Interviewer: An aromatic side chain stands out at this site, a target phenylalanine enclosed by two helices of a 79-residue minibinder. The target is the rRNA maturation RNase YbeY from the Parcubacteria group.

The target sequence is: MSVGRRQAAKKNEQRTRKFEKLAQEILRMRGRRRTHVHVFLVGNQMLRDMKRKFLKKDARVVDVLAFEEPKNFPHPEEKEKCIGELYLNAAVVRKEPQHAVSLFIHGLLHLLGYRHGRPGDARVMTRQEGRLARTVFASRRMRPVIRAITER

The starting binder is: KKKKDDDDDDDLVYTPEEIAEYKRKKKEALEKFKKENPEFAKENKDYFKGRLKYISGFMKMLDEGSTEGAEFVSRYVII

The predicted pose of the binder on its target:
């Protein structure tokens, strides 16, 4: 790995830690102790490739993908159970950071169980997303993390 | 000349290789745990097999661009 690649990897780790910190607070609020979510900031091409190969869908840019960790998979080698992974469009995070936080919340709700419902009723999901967003953006504990994502 | 954002995207994103390395490390830790805990592994054999299949399928897509195993991984993708 070249020096420039190593420096970029450190920057990506720092940026993803802010989203992971936000996830940790949301998980705590939802009573999900000793769990975590891993976040990856990735480019448009990688998201297109993942969408095409895993979802058999073409061409449209996706801004977030969520990969659920099945509940019955054992994680005895980990201190905290990973409930899934979020792949966020890095360009959206840079250009539209408030929107990126909203996408992140949307993906996290899927990992918390809303993607399992066959009545994935758009109204139920939208209502829960709105509630969580309002709580997150109003939280004094989360505000510095959100500010670090959206203003720096 | 490329757009300014395209140049910055490469510096600010995880690459397929970096994500594959993350998954390789998870696979190694899991396999080590199985070896060191044979009774637990026996009791949960199918779940460990499923988790290893999931990790391997994801890594093949990242390392080789292969869709082999992608169907299994796709069961757990949303959005």
């Amino acid at each position: 790995m070249s020096v420039g690649r190593r420096q970029a990897a450190k920057k990506n780790e720092q940026r993803t830690r802010k989203f992971e910190k936000l996830a940790q607070e949301i998980l705590r609020m939802r009573g999900r102790r000793r769990t975590h979510v891993h976040v990856f900031l990735v480019g448009n091409q990688m998201l297109r490739d993942m969408k095409r190969k895993f979802l058999k869908k073409d061409a449209r840019v996706v801004d977030v993908l969520a990969f659920e960790e099945p509940k019955n998979f054992p994680h005895p080698e980990e201190k905290e159970k990973c409930i899934g992974e979020l792949y966020l469009n890095a360009a959206v995070v840079r250009k539209e950071p408030q929107h990126a936080v909203s996408l992140f919340i949307h993906g996290l709700l899927h990992l918390l169980g809303y993607r399992h419902g066959r009545p994935g009723d758009a109204r139920v999901m939208t209502r829960q997303e709105g509630r969580l967003a309002r709580t997150v953006f109003a939280s004094r504990r989360m505000r510095p993390v959100i500010r670090a994502i959206t203003e720096r | 000349k490329k757009k300014k954002d395209d140049d910055d995207d490469d510096d600010l994103v995880y690459t397929p290789e970096e994500i594959a390395e993350y998954k390789r490390k998870k696979k190694e830790a899991l396999e080590k745990f199985k070896k060191e805990n044979p009774e637990f592994a026996k009791e949960n054999k199918d779940y460990f097999k499923g988790r290893l299949k999931y990790i391997s399928g994801f890594m093949k897509m990242l390392d080789e661009g292969s869709t082999e195993g992608a169907e299994f991984v796709s069961r757990y993708v949303i959005i």

Designer: That residue is the target's Phe54. Every structure and binding effect we discuss is computed, not measured.

Interviewer: The binder first takes glutamate in place of Asp5, alanine in place of Pro16, asparagine in place of Tyr22 and aspartate in place of Tyr54. Verdict?

Designer: Predicted to be detrimental, so the starting design stays. Position 22 loses target His38, position 54 loses target Phe73, and Ala16 only grazes target Met46. Removing these rings probably costs useful packing.

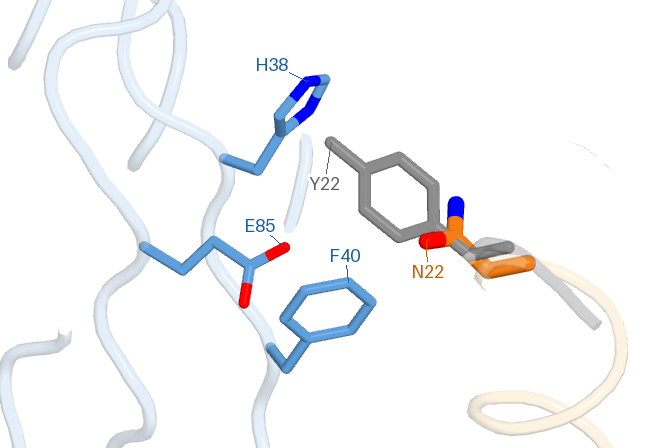
Asparagine in place of Tyr22 near target His38, Phe40 and Glu85, with the old side chain gray, the new orange and target residues blue. Each close-up shows one of several predicted models, with close polar atoms joined by dashes; a bond that most other predictions lack is treated as absent in the text.

Interviewer: Any binding benefit from serine in place of Asp10, leucine in place of both Gly50 and Val77, and valine in place of Ile78?

Designer: Yes, a predicted benefit, and all four carry forward. Leu77 trades target Phe54 for Leu65. Val78 keeps its backbone pairing with target Ala66, adding packing against target Ala66 and Glu68 and a backbone hydrogen bond to His110. The tail may sit more snugly.

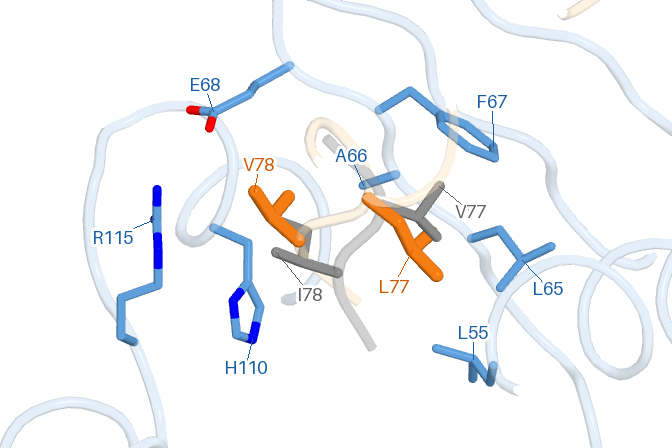
Valine in place of Ile78 and leucine in place of Val77, near target Leu65, Ala66 and His110.

Interviewer: What happens to binding with leucine in place of Tyr14, tryptophan in place of Lys26, valine in place of Tyr47 and methionine in place of Val73?

Designer: Predicted binding deteriorates sharply. No reliable complex emerges, so I can only suspect the loss of Tyr14's ring against target Thr16 and Phe40, Tyr47's against target Phe73, or Lys26's salt bridge to target Glu78.

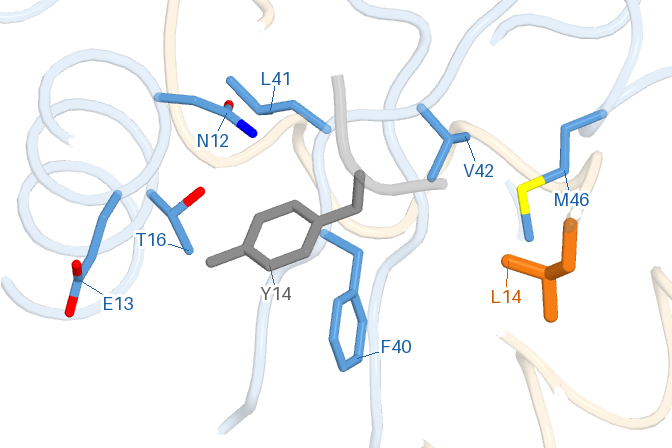
Leucine in place of Tyr14, overlaid on the earlier pose near target Thr16, Phe40 and Leu41.

Interviewer: Can asparagine in place of Asp11, with proline in place of Lys23, be regarded as beneficial?

Designer: No, it is computed to be highly detrimental, leaving the binder's placement uncertain. The charges that paired with target Arg5 and Glu85 disappear, and proline may disrupt the first helix.

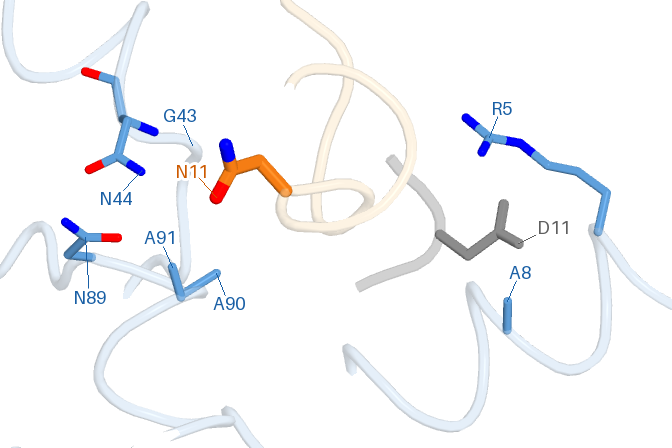
Asparagine in place of Asp11, overlaid on the earlier pose near target Arg5 and Ala8.

Interviewer: Would you estimate that tyrosine in place of Phe33, with phenylalanine in place of Met61, strengthens, weakens or preserves binding?

Designer: Strengthens, by this prediction, and both are kept. Tyr33 retains the contacts with target Pro76 and Glu77. Phe61 covers target Asp49 and Met50 as well as Lys53 and Phe54, so its broad ring plausibly suits that helix face.

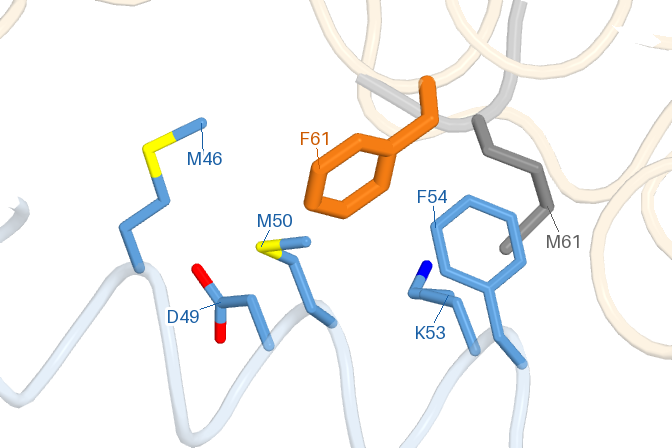
Phenylalanine in place of Met61, near target Asp49, Met50, Lys53 and Phe54.

Interviewer: Do aspartate in place of Val13, valine in place of Tyr47 and isoleucine in place of Val78 favor binding or disfavor it?

Designer: They disfavor it in the model. Asp13 gains a salt bridge to target Arg94, but position 47 loses hydrogen bonds to target His75 and Glu77, and position 78 its bond to target His110. The losses may outweigh the gain.

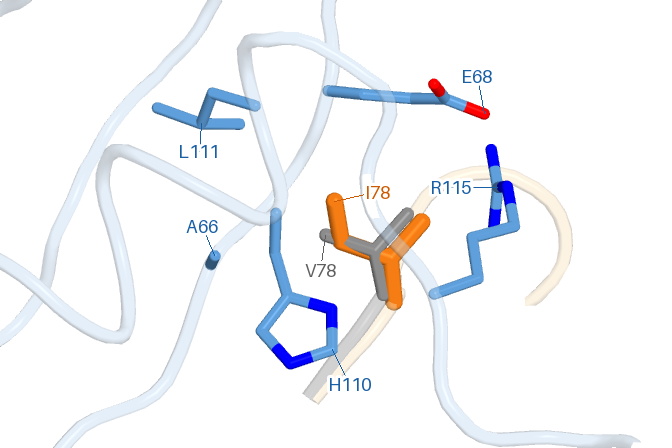
Isoleucine in place of Val78, near target Ala66, His110 and Leu111.

Interviewer: Your verdict on phenylalanine in place of both Leu12 and Tyr14?

Designer: Neutral for predicted binding, so neither is adopted. Phe12 exchanges target Lys11 and Asn12 for a patch including Leu41 and Val93, while Phe14 preserves the backbone pairing with target Leu41. The contacts don't explain why the extra packing brings nothing.

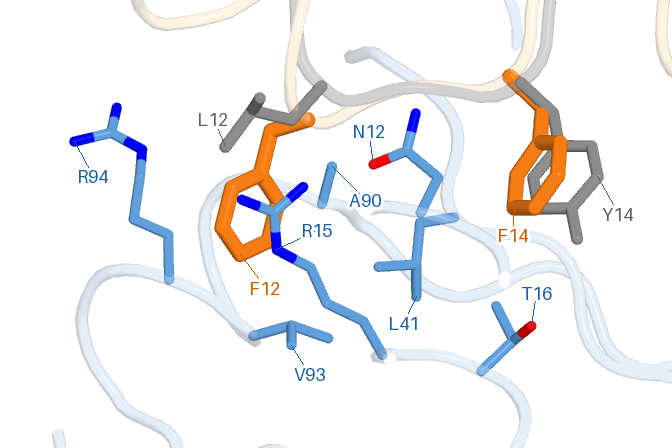
Phenylalanine in place of Leu12 and Tyr14, near target Arg15, Thr16, Leu41 and Val93.

Interviewer: Any benefit from asparagine in place of Arg51, aspartate in place of Phe58 and arginine in place of Ile79?

Designer: None. They are a major predicted liability, with no dependable binding arrangement. Phe58 lay against target Met50, Phe67 and Tyr87, and Ile79 against target Val64 and Leu65, largely nonpolar surfaces that probably resist charges. Asn51 also cannot keep arginine's salt bridge to target Glu69.

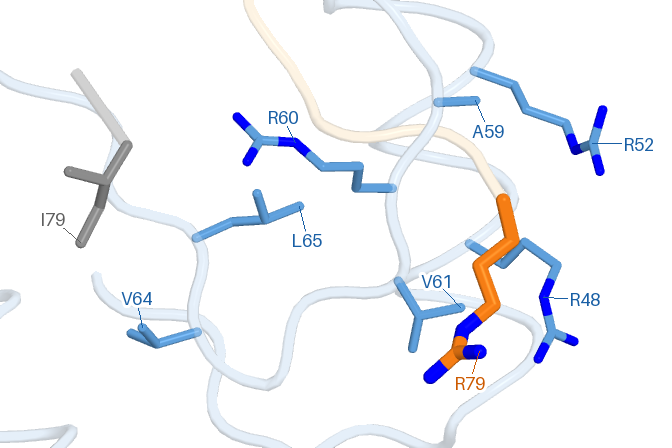
Arginine in place of Ile79, overlaid on the earlier pose near target Val64 and Leu65.

Interviewer: How does binding respond to arginine in place of both Ile19 and Lys26, with asparagine in place of Arg51?

Designer: It is expected to deteriorate greatly, and the new contacts are uncertain. Ile19's spot against target Phe40 and Met46 may reject a charge, and asparagine lacks Arg51's reach along target Phe73 and His75.

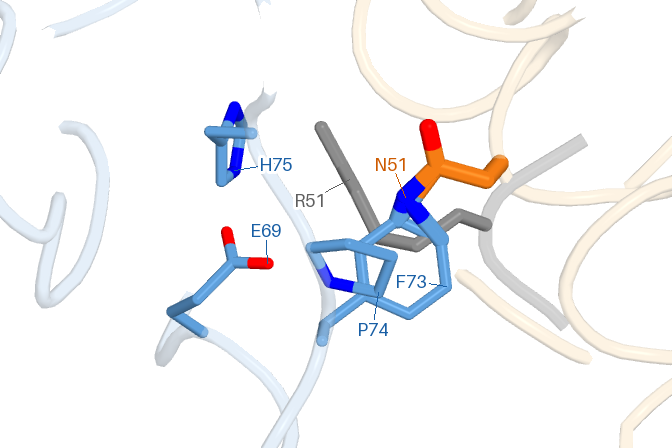
Asparagine in place of Arg51, near target Glu69, Phe73 and His75.

Interviewer: Are glutamate in place of Leu30, leucine in place of the binder's Phe40 and histidine in place of Ala70 beneficial?

Designer: No, they are modelled as strongly detrimental. Glu30 sits near target Glu77, suggesting repulsion, and Leu40 loses the ring's hold on target Pro74 and Pro76. His70 still touches target Phe54.

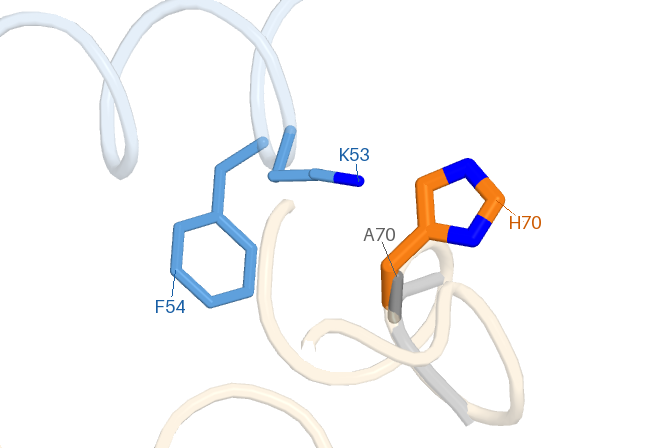
Histidine in place of Ala70, near target Lys53 and Phe54.

Interviewer: What is your estimate for phenylalanine in place of Tyr14, threonine in place of Tyr22, lysine in place of Tyr76 and valine in place of Ile79?

Designer: Much weaker predicted binding. The binder shifts, position 76 lets go of target Glu68 and Pro70, and position 79 releases target Ala66 and its neighbors. Thr22 misses target His38. Phe14 keeps its contacts, so I suspect mainly the loosened tail.

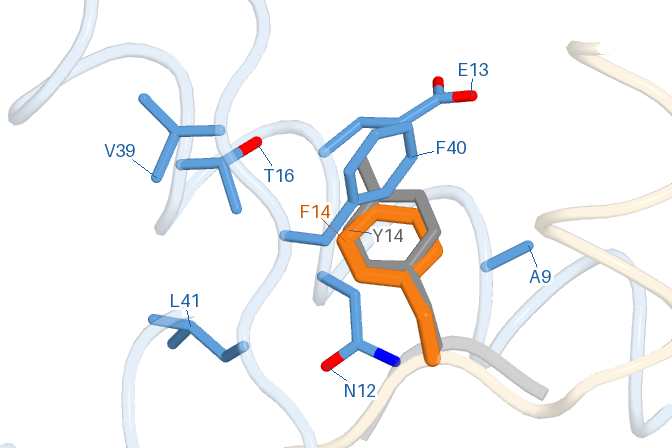
Phenylalanine in place of Tyr14, near target Thr16, Phe40 and Leu41.

Interviewer: Does phenylalanine in place of Leu12, Lys23 and Tyr76 favor binding or disfavor it?

Designer: Favors it, the prediction says, making this the best design so far. Phe12 lies against target Arg15 and Arg94, whose charged groups can suit an aromatic ring. Phe23 swaps a salt bridge for packing against target Glu85, which gains a hydrogen bond from binder Tyr22. Phe76 retains the backbone pairing with target Glu68. No mutation earns the credit alone.

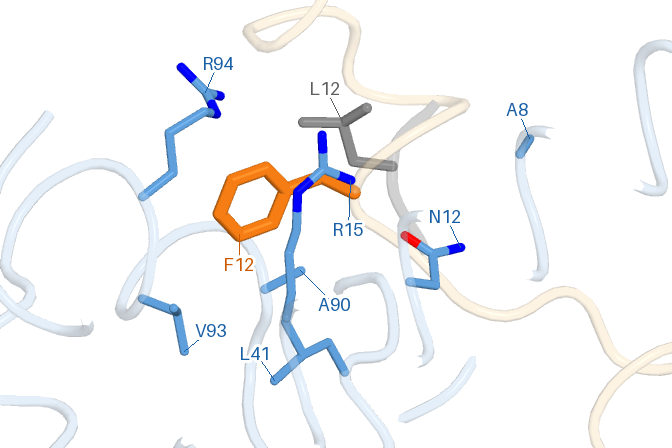
Phenylalanine in place of Leu12, near target Arg15 and Arg94.

Interviewer: Verdict on isoleucine in place of both Val13 and Leu62, glutamine in place of Glu17 and threonine in place of Val73?

Designer: Very detrimental, as computed. Ile13 adds target Ala90, and positions 17 and 62 remain peripheral. Thr73 keeps target Phe54 but loses Phe67, so a hydroxyl may be unwelcome between those rings.

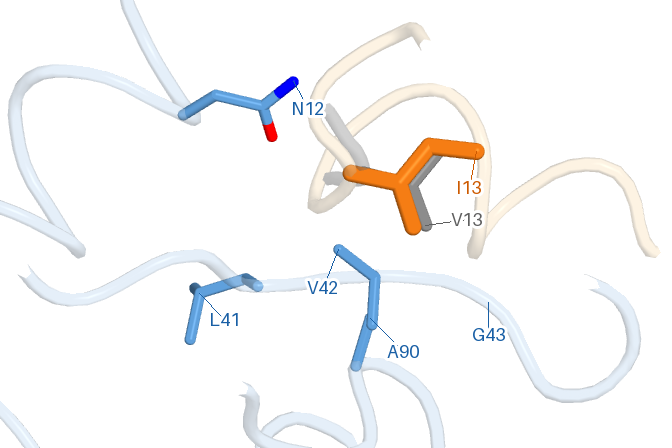
Isoleucine in place of Val13, near target Asn12, Val42 and Ala90.

Interviewer: Any benefit from isoleucine in place of Leu30 and glutamate in place of Tyr47?

Designer: No predicted benefit, no harm, and this round is set aside. Ile30 still meets target Glu77. Glu47 drops the hydrogen bonds to target His75 and Glu77 but stays against Phe73 and Pro74, suggesting those bonds are dispensable here.

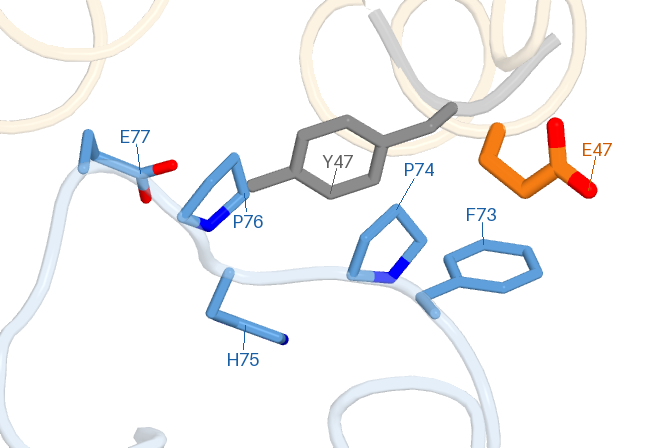
Glutamate in place of Tyr47, near target Phe73, Pro74 and His75.

Interviewer: What happens with methionine in place of Phe61 and leucine in place of Ala70?

Designer: Modelled binding deteriorates. Leu70 adds target Lys53, but position 61 loses target Asp49, and binder Phe58 loses target Met50. That again suggests a ring suits 61, though extra bulk at 70 could also be responsible.

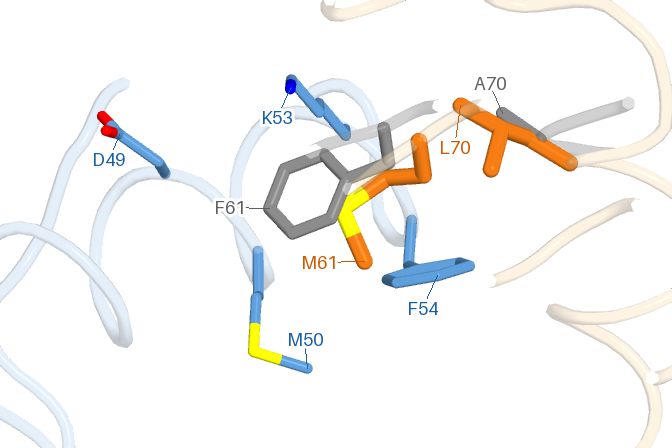
Methionine in place of Phe61 and leucine in place of Ala70, near target Asp49, Met50, Lys53 and Phe54.

Interviewer: Can serine in place of Val13, isoleucine in place of Leu30 and aspartate in place of Thr67 be considered beneficial?

Designer: Yes, they are predicted to be, and all three stay. Asp67 turns simple contact with target Lys53 into a salt bridge, and Ser13 adds a backbone hydrogen bond to target Arg5. Ile30 only brushes target Glu77, so the polar gains seem the likelier explanation.

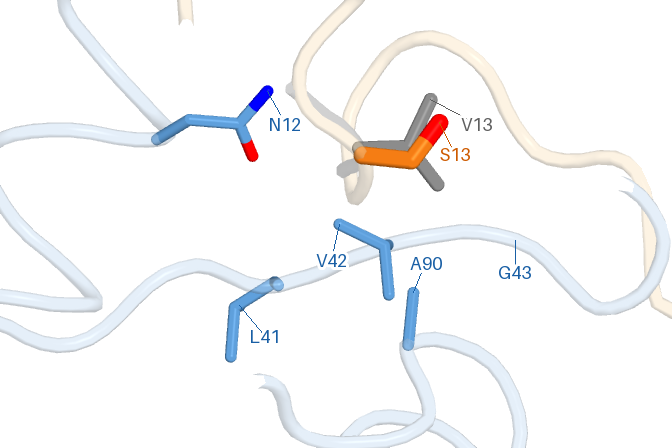
Serine in place of Val13, near target Asn12 and Val42.

Interviewer: Which design is best overall?

Designer: This one, predicted to bind far better than the start, with a confidently modelled interface: KKKKDDDDDSDFSYTPEEIAEYFRKKKEAIEKYKKENPEFAKENKDYFKLRLKYISGFMKFLDEGSDEGAEFVSRFLVI

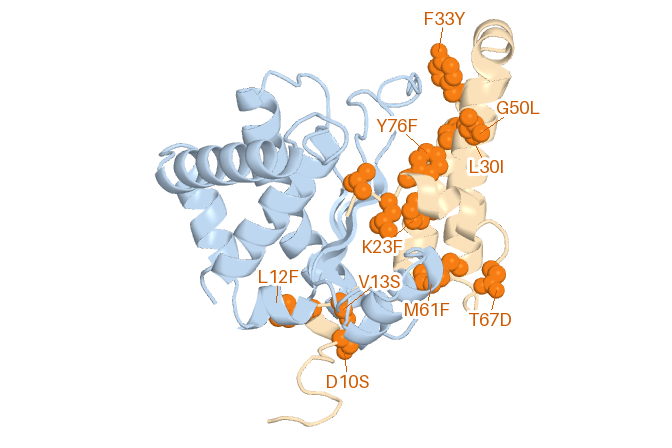
The final complex, with the target pale blue, the binder pale orange and side chains that differ from the start as orange spheres.

Interviewer: What does this target want from a binder?

Designer: The predictions favor hydrophobic side chains around target Phe54 and Phe67, with rings at binder positions 58 and 61 and aliphatic residues at 73 and 77. Binder positions 76, 78 and 79 pair their backbones with target Glu68 and Ala66, and the best design holds phenylalanine, valine and isoleucine there. Binder Tyr14 pairs likewise with target Leu41. Aromatics at binder positions 12, 22 and 40 extend the packing, and binder Arg51 lies along the target loop around His75. Charges should complement their neighbors, as binder Lys26 and Asp67 do with target Glu78 and Lys53.

Because the mutations come in groups, each preference is an inference. Still, the predictions argue against charges at binder positions 19, 58, 76 and 79, a polar residue at 73, an acid at 30 and proline in the middle of the first helix.